Q: How does a small binder grip a face of Gp37 protein, from Chryseobacterium sp. 7, where greasy side chains lie among polar and charged ones on strands and loops?

A: It has to cover the greasy patches without burying polar groups unpaired. All structures and binding outcomes here are computed rather than measured.

Q: The target sequence is: MNYQAVESEIVHQMQANTDLSAIADITVLPEDIAQYKIPVVNGLVTVVFMSETFDKNQSIGPISQHSTATFTISIQSRRLRGPKGVYVISELIKQSLMGFTPTDCGAVSLGDFAYVNYQNDVWEYSLSVACRSLRTQILPHSVDPPLTDQPVYDQPQ

The starting minibinder is: NEDDDDELFALLLIRFIFQLFYIAAKKAKKKGKSFPGFGFSIEELKKLIPEYDKMIDEFNKKIASR

Computed backbone of the complex, before any changes:
């Protein structure tokens, strides 16, 4: 899975919901948070990859494994309730993401939505989301002719 | 003021993310699964969260003294 690309697709899917974008800033988790400008009036929504868990191989031929990738949607807001609060933000996120299919993934499923912390008048909630993917071993489709006991000299290929 | 709120939110966001990683790592350990931790062990996360709480407290005292 391309974790950066999937994070960006999840962000863009939420940003495309104009009701959600009107009340929250939505971004991937920044690596250099000291440079990040965080809005004061609206909520903040971030997306980060957490883990990918691989199922055991179920194929006899080339190795092939299904996986479940988990992403965390973090929500911060000074309001819990009301038209700009965490509860409304979370509902709009769920509406945007449930069934969304990132490139080369199965549809996103919702996981736990949970209170995390309240500090400095900021509510912090998390939503776990997951999607499945398939990784198959890449095998050569062509093989050079078998080597002989004779030396093989450079030839253009 | 906007600059003070921006700095506060940045500190809160970093602390929040470390807390989420810690919660996920503890869940994985309880189930006997590995958690990548993004280069942080459970013990490192356990130390980082209070360090950010201290920085947030120091920031709040600095603002209150202005």

How do they meet?

A: The binder's first helix supplies most contacts, helped by a loop and the second helix. Each design is compared with the parent, the best so far.

Q: Binder Gln19 rests against target Val116. Where does p.Gln19Ala stand relative to the parent?

A: Behind it in predicted binding. Ala19 makes no lasting contact, probably because it is too short to reach Val116.

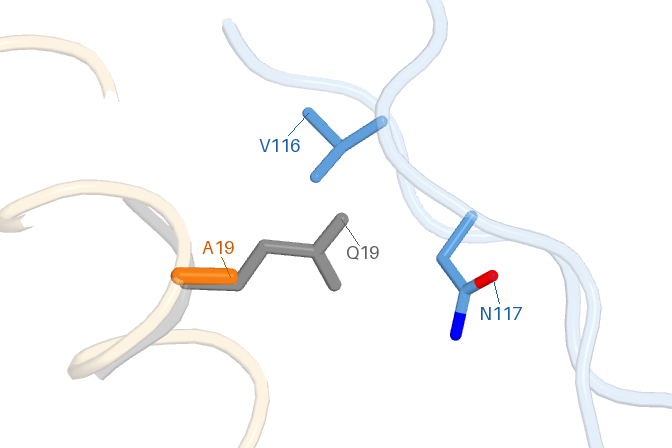
The change p.Gln19Ala near target Val116 and Asn117, with the old side chain gray, the new one orange and target residues blue. Dashes in these pictures mark polar contacts in a single prediction; the description keeps to bonds found in a majority of the models.

Q: Binder Phe16 lies on target Ser74, Gln76, Val116 and Glu124, Phe38 on target Phe49 and Met50, and Ile56 grazes target Gln119 and Asn120. Would p.Phe16Tyr with p.Phe38Met and p.Ile56Val bind better or worse?

A: Worse, by prediction. Tyr16 hydrogen-bonds to target Ser126 but leaves Ser74 and Gln76, while Met38 shifts to target Leu29. The new bond may not repay the lost packing.

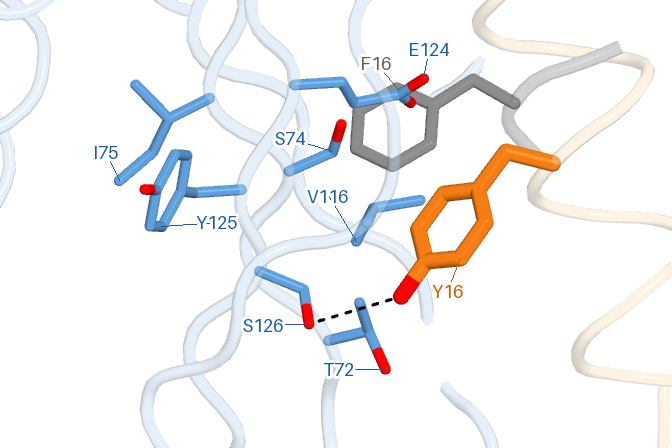
The change p.Phe16Tyr with target Ser74, Val116, Glu124 and Ser126.

Q: Binder Glu2 brushes target Val40, and Phe35 sits on target Met50. Which way do p.Glu2Gln, p.Phe35Tyr and p.Ile56Ser push binding?

A: Downward, in the model. Ser56 hydrogen-bonds to target Gln119 and Asn120, but Tyr35 leaves Met50 and binder Arg15 loses its bond to Gln119. Those losses may outweigh the gain.

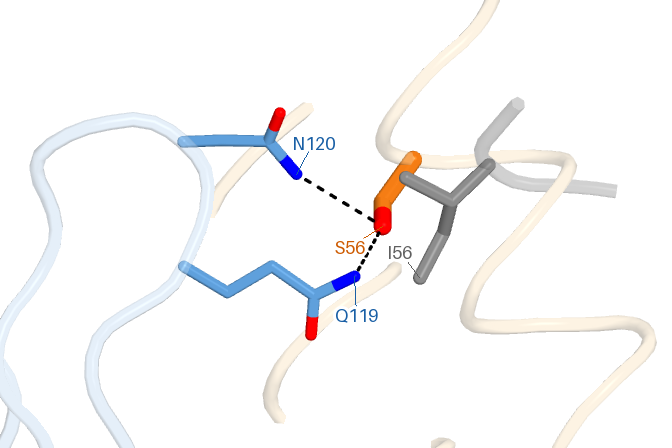
The change p.Ile56Ser with target Gln119 and Asn120.

Q: Binder Asp6 skims target Lys37, Ile38 and Val40, and Asn60 hydrogen-bonds to target Asn120. Where does p.Asp6Leu with p.Asn60Tyr stand?

A: Far behind in the predictions, with no reliable placement on the target. Both replace small polar groups with bulkier ones, and either could be responsible.

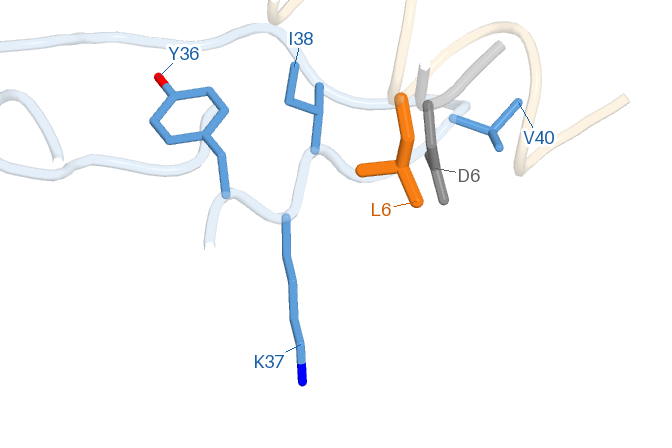
The change p.Asp6Leu with target Lys37, Ile38 and Val40.

Q: Binder Phe9 contacts target Ile38, Arg78 and Val122, while Lys62 has no steady partner. Is p.Phe9Trp with p.Phe38Ser and p.Lys62Arg better or worse?

A: Predicted worse. Trp9 reaches target Val40, Leu44 and Gln76, but Ser38 only grazes Met50, and both hydrogen bonds to target Gln119 go. Removing the loop's ring is a plausible cost.

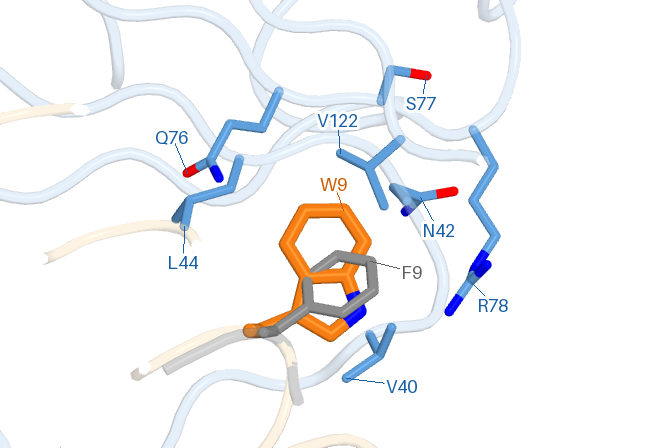
The change p.Phe9Trp with target Val40, Leu44, Gln76 and Val122.

Q: Binder Leu13 nestles against target Ile33, Ile38, Leu44 and Gln76. Which way does p.Leu13His with p.Phe16Arg and p.Ile56Ser move binding?

A: Sharply downward, as modelled, and no dependable complex emerges. Polar groups at binder positions 13 and 16 may be costly to bury.

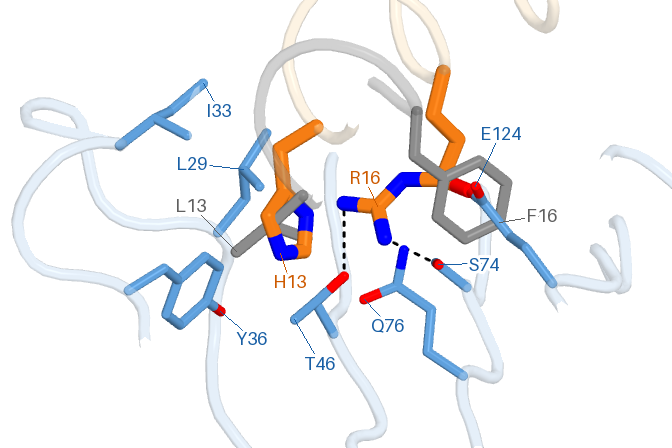
The changes p.Phe16Arg and p.Leu13His with target Ile33, Ser74, Gln76 and Glu124.

Q: Where does p.Phe9Trp stand alone, replacing the ring on target Ile38, Arg78 and Val122?

A: Ahead in predicted binding, so it becomes the parent. Trp9 covers target Val40, Gln76 and Val122, although binder Asp5 loses its salt bridge to Arg78. The broader ring probably fills this patch better, which suggests its earlier companions caused that setback.

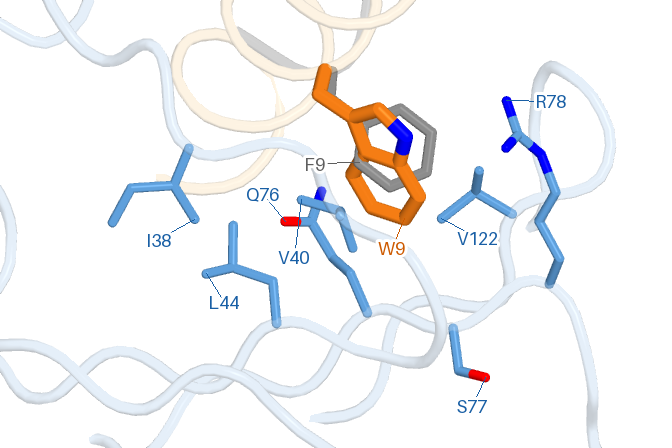
The change p.Phe9Trp with target Val40, Gln76, Arg78 and Val122.

Q: Binder Ile23 only brushes target Val116. Would p.Ile23Arg bind better or worse?

A: Much worse, by prediction, with no convincing pose. So slight a contact doesn't explain this; isoleucine may support the binder's own fold.

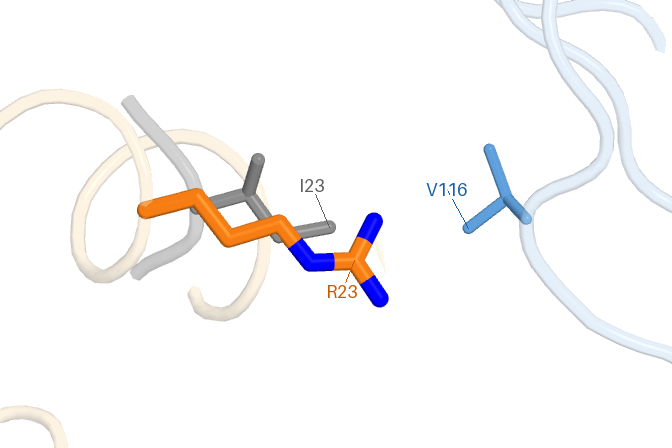
The change p.Ile23Arg near target Val116.

Q: Binder Ala10 grazes target Ile33 and Tyr36, Leu20 lies on target Val116, and Phe16 now also meets target Tyr125. Which way do p.Ala10Val, p.Phe16Glu and p.Leu20Phe push binding?

A: Steeply downward in the model, leaving the placement uncertain. Glu16 could repel target Glu124, and the larger side chains could crowd the interface.

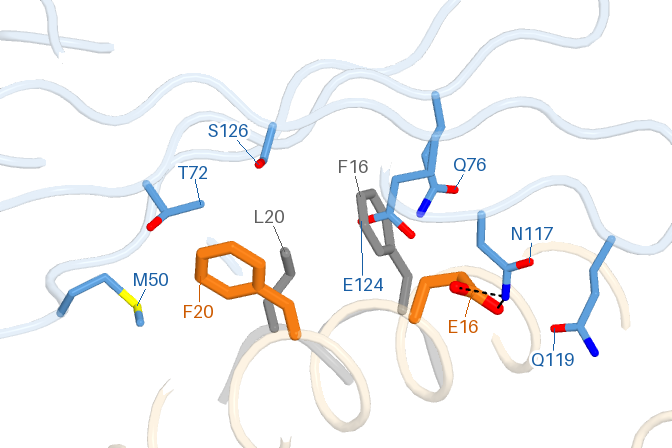
The changes p.Phe16Glu and p.Leu20Phe with target Thr72, Gln76 and Glu124.

Q: Where do p.Phe35Val and p.Asn60His stand, given the old contacts with target Met50 and Asn120 respectively?

A: Behind the parent, by prediction. His60 keeps the hydrogen bond, whereas Val35 loses Met50, as tyrosine did. That lost packing may contribute.

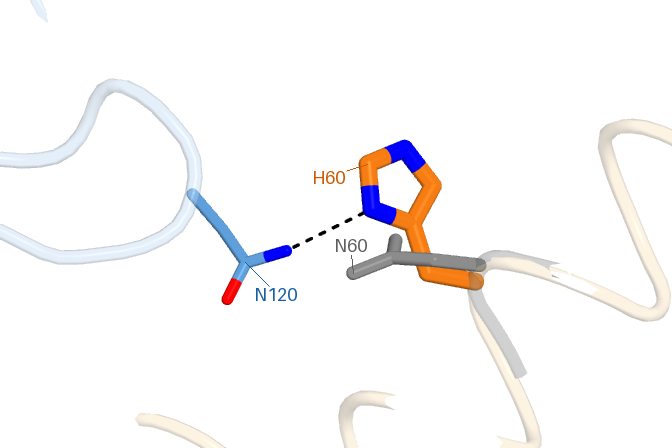
The change p.Asn60His with target Asn120.

Q: Binder Leu8 leans on target Asn120, and Leu20 on Val116. Is p.Leu8Phe with p.Leu20Phe better or worse?

A: Predicted far worse, without a trustworthy pose. Phe20 recurs in another steep loss, hinting at limited room, though it never appears alone.

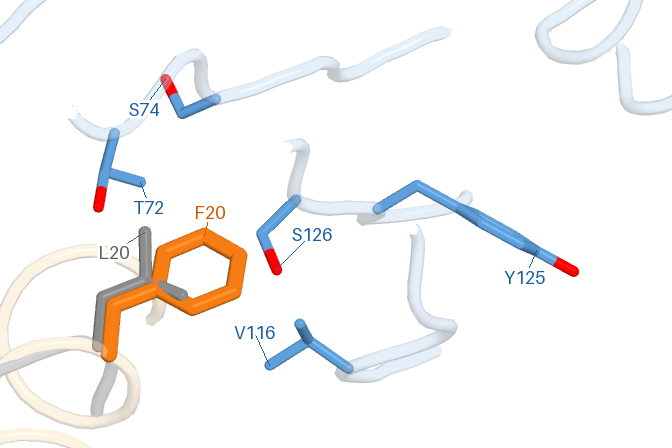
The change p.Leu20Phe, laid onto the parent's pose, with target Thr72, Ser74 and Val116.

Q: Binder Ile14 touches target Ile33. Which way does p.Ile14Lys with p.Phe16Val and p.Asn60Ser move binding?

A: Far downward, as computed, with no settled arrangement. Lysine brings charge to a greasy contact, while valine and serine may fall short of their partners.

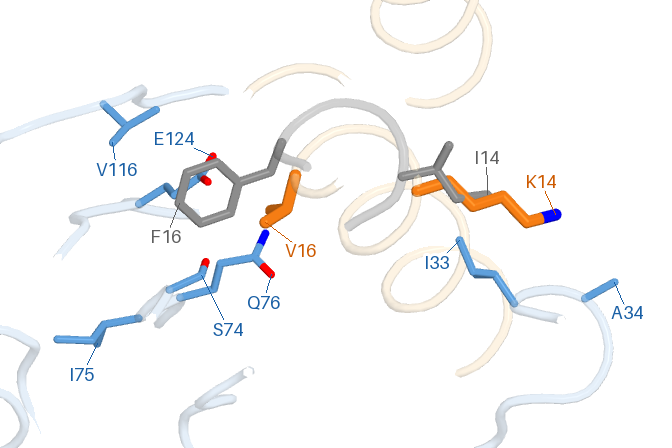
The changes p.Phe16Val and p.Ile14Lys with target Ile33, Gln76, Val116 and Glu124.

Q: Binder Asp5 now only grazes target Arg78, and Ile17 meets target Leu29. Where does p.Asp5Glu with p.Phe16Leu and p.Ile17Val stand?

A: Ahead in the predictions, and all three carry forward. Glu5 restores the salt bridge, presumably through its longer reach. Leu16 keeps target Gln76, Val116 and Glu124, and Val17 keeps Leu29. Binder Gln19 also gains a hydrogen bond to Val116's backbone. No single change can take the credit.

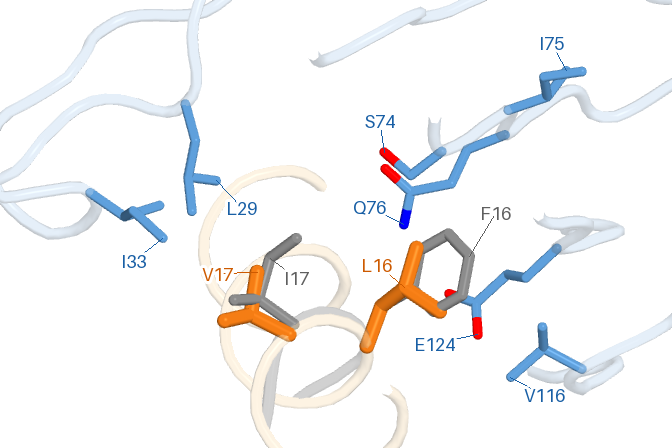
The changes p.Phe16Leu and p.Ile17Val with target Leu29, Gln76, Val116 and Glu124.

Q: Binder Asn60 still hydrogen-bonds to target Asn120. Would p.Asn60Gln bind better or worse?

A: Worse, in the model. The bond survives, but binder Leu8 and Leu12 lose contact with Asn120. The extra methylene may disturb the fit around that loop.

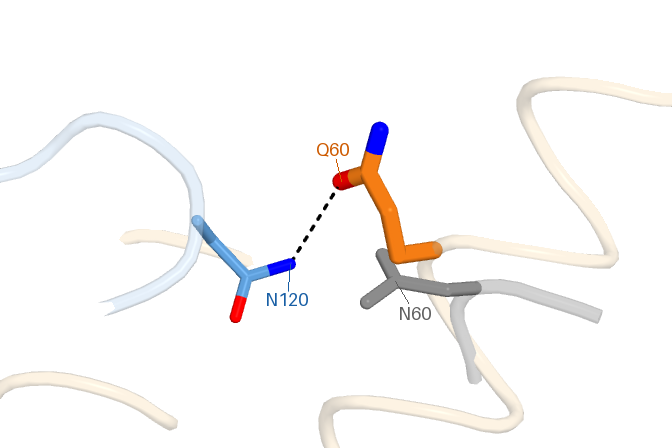
The change p.Asn60Gln with target Asn120.

Q: Binder Leu8 meets target Asn120, and Trp9 spans target Val40, Leu44, Gln76 and Val122. Which way do p.Leu8Ser and p.Trp9Tyr push binding?

A: Strongly downward, by prediction, and the pose is unresolved. Both shrink the greasy surface, which probably weakens packing.

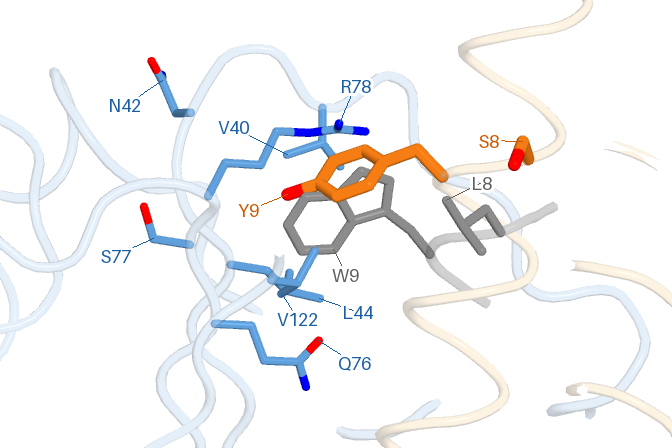
The changes p.Trp9Tyr and p.Leu8Ser with target Val40, Leu44, Gln76 and Val122.

Q: Binder Leu12 lies against target Gln119, Asn120 and Val122, and Ile23 skims Val116. Where does p.Leu12Phe with p.Ile23Glu stand?

A: Far behind as modelled, with no credible complex. The ring may not fit, or position 23 may tolerate charge poorly, as arginine suggested.

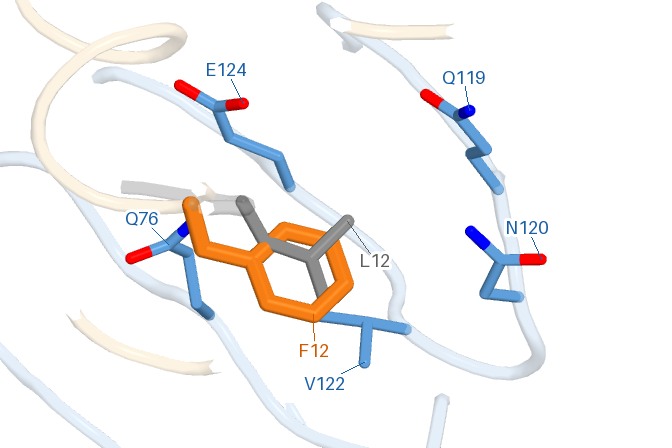
The change p.Leu12Phe with target Gln119, Asn120 and Val122.

Q: Binder Asp6 now rests on target Lys37, and Ile63 has no lasting partner. Is p.Asp6Gln with p.Ile63Val better or worse?

A: Predicted better, and both are kept. Gln6 contacts target Lys37 and Ile38 and hydrogen-bonds to Ile38's backbone, while Val63 stays clear. Glutamine can donate a hydrogen bond where aspartate cannot, a likely but unisolated reason.

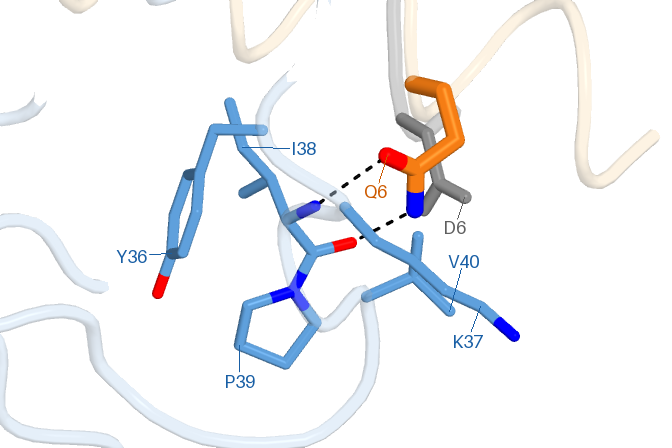
The change p.Asp6Gln with target Lys37 and Ile38.

Q: Which design is best overall?

A: That one, predicted to bind far better than the start, with a confidently modelled interface. It carries p.Asp5Glu, p.Asp6Gln, p.Phe9Trp, p.Phe16Leu, p.Ile17Val and p.Ile63Val.

Its sequence is: NEDDEQELWALLLIRLVFQLFYIAAKKAKKKGKSFPGFGFSIEELKKLIPEYDKMIDEFNKKVASR

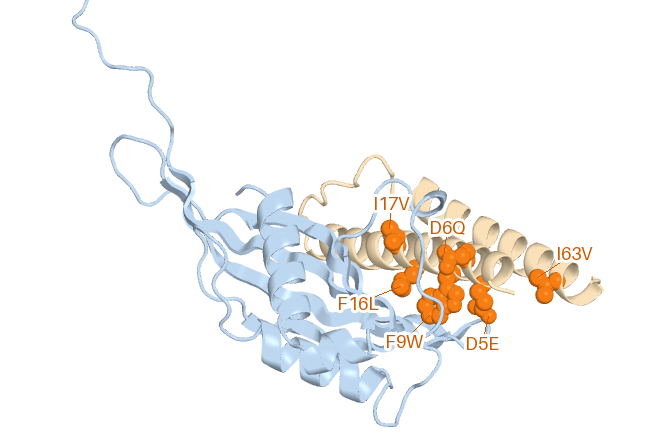
The final complex, with the target pale blue, the binder pale orange and side chains differing from the start as orange spheres.

Q: What does this target want from a binder?

A: The predictions favor a greasy helix face: Trp9 over target Ile38, Leu44, Gln76 and Val122, leucines at 8, 12, 13, 16 and 20, and aliphatic residues at 14 and 17. Binder Phe21, Phe35 and Phe38 cover the patch around target Met50.

Around these, they favor polar groups of suitable reach. Binder Glu5 pairs with target Arg78, Lys27 with Asp112, Arg15 and Asp53 with Gln119, and Asn60 with Asn120, while Gln6 and Gln19 bond to the target's backbone.

Changes made alone argue against shortening binder Gln19, lengthening Asn60 or putting arginine at 23. Less certainly, combined changes argue against charge at 14 or 16, phenylalanine at 8, 12 or 20, and replacing the loop's phenylalanines.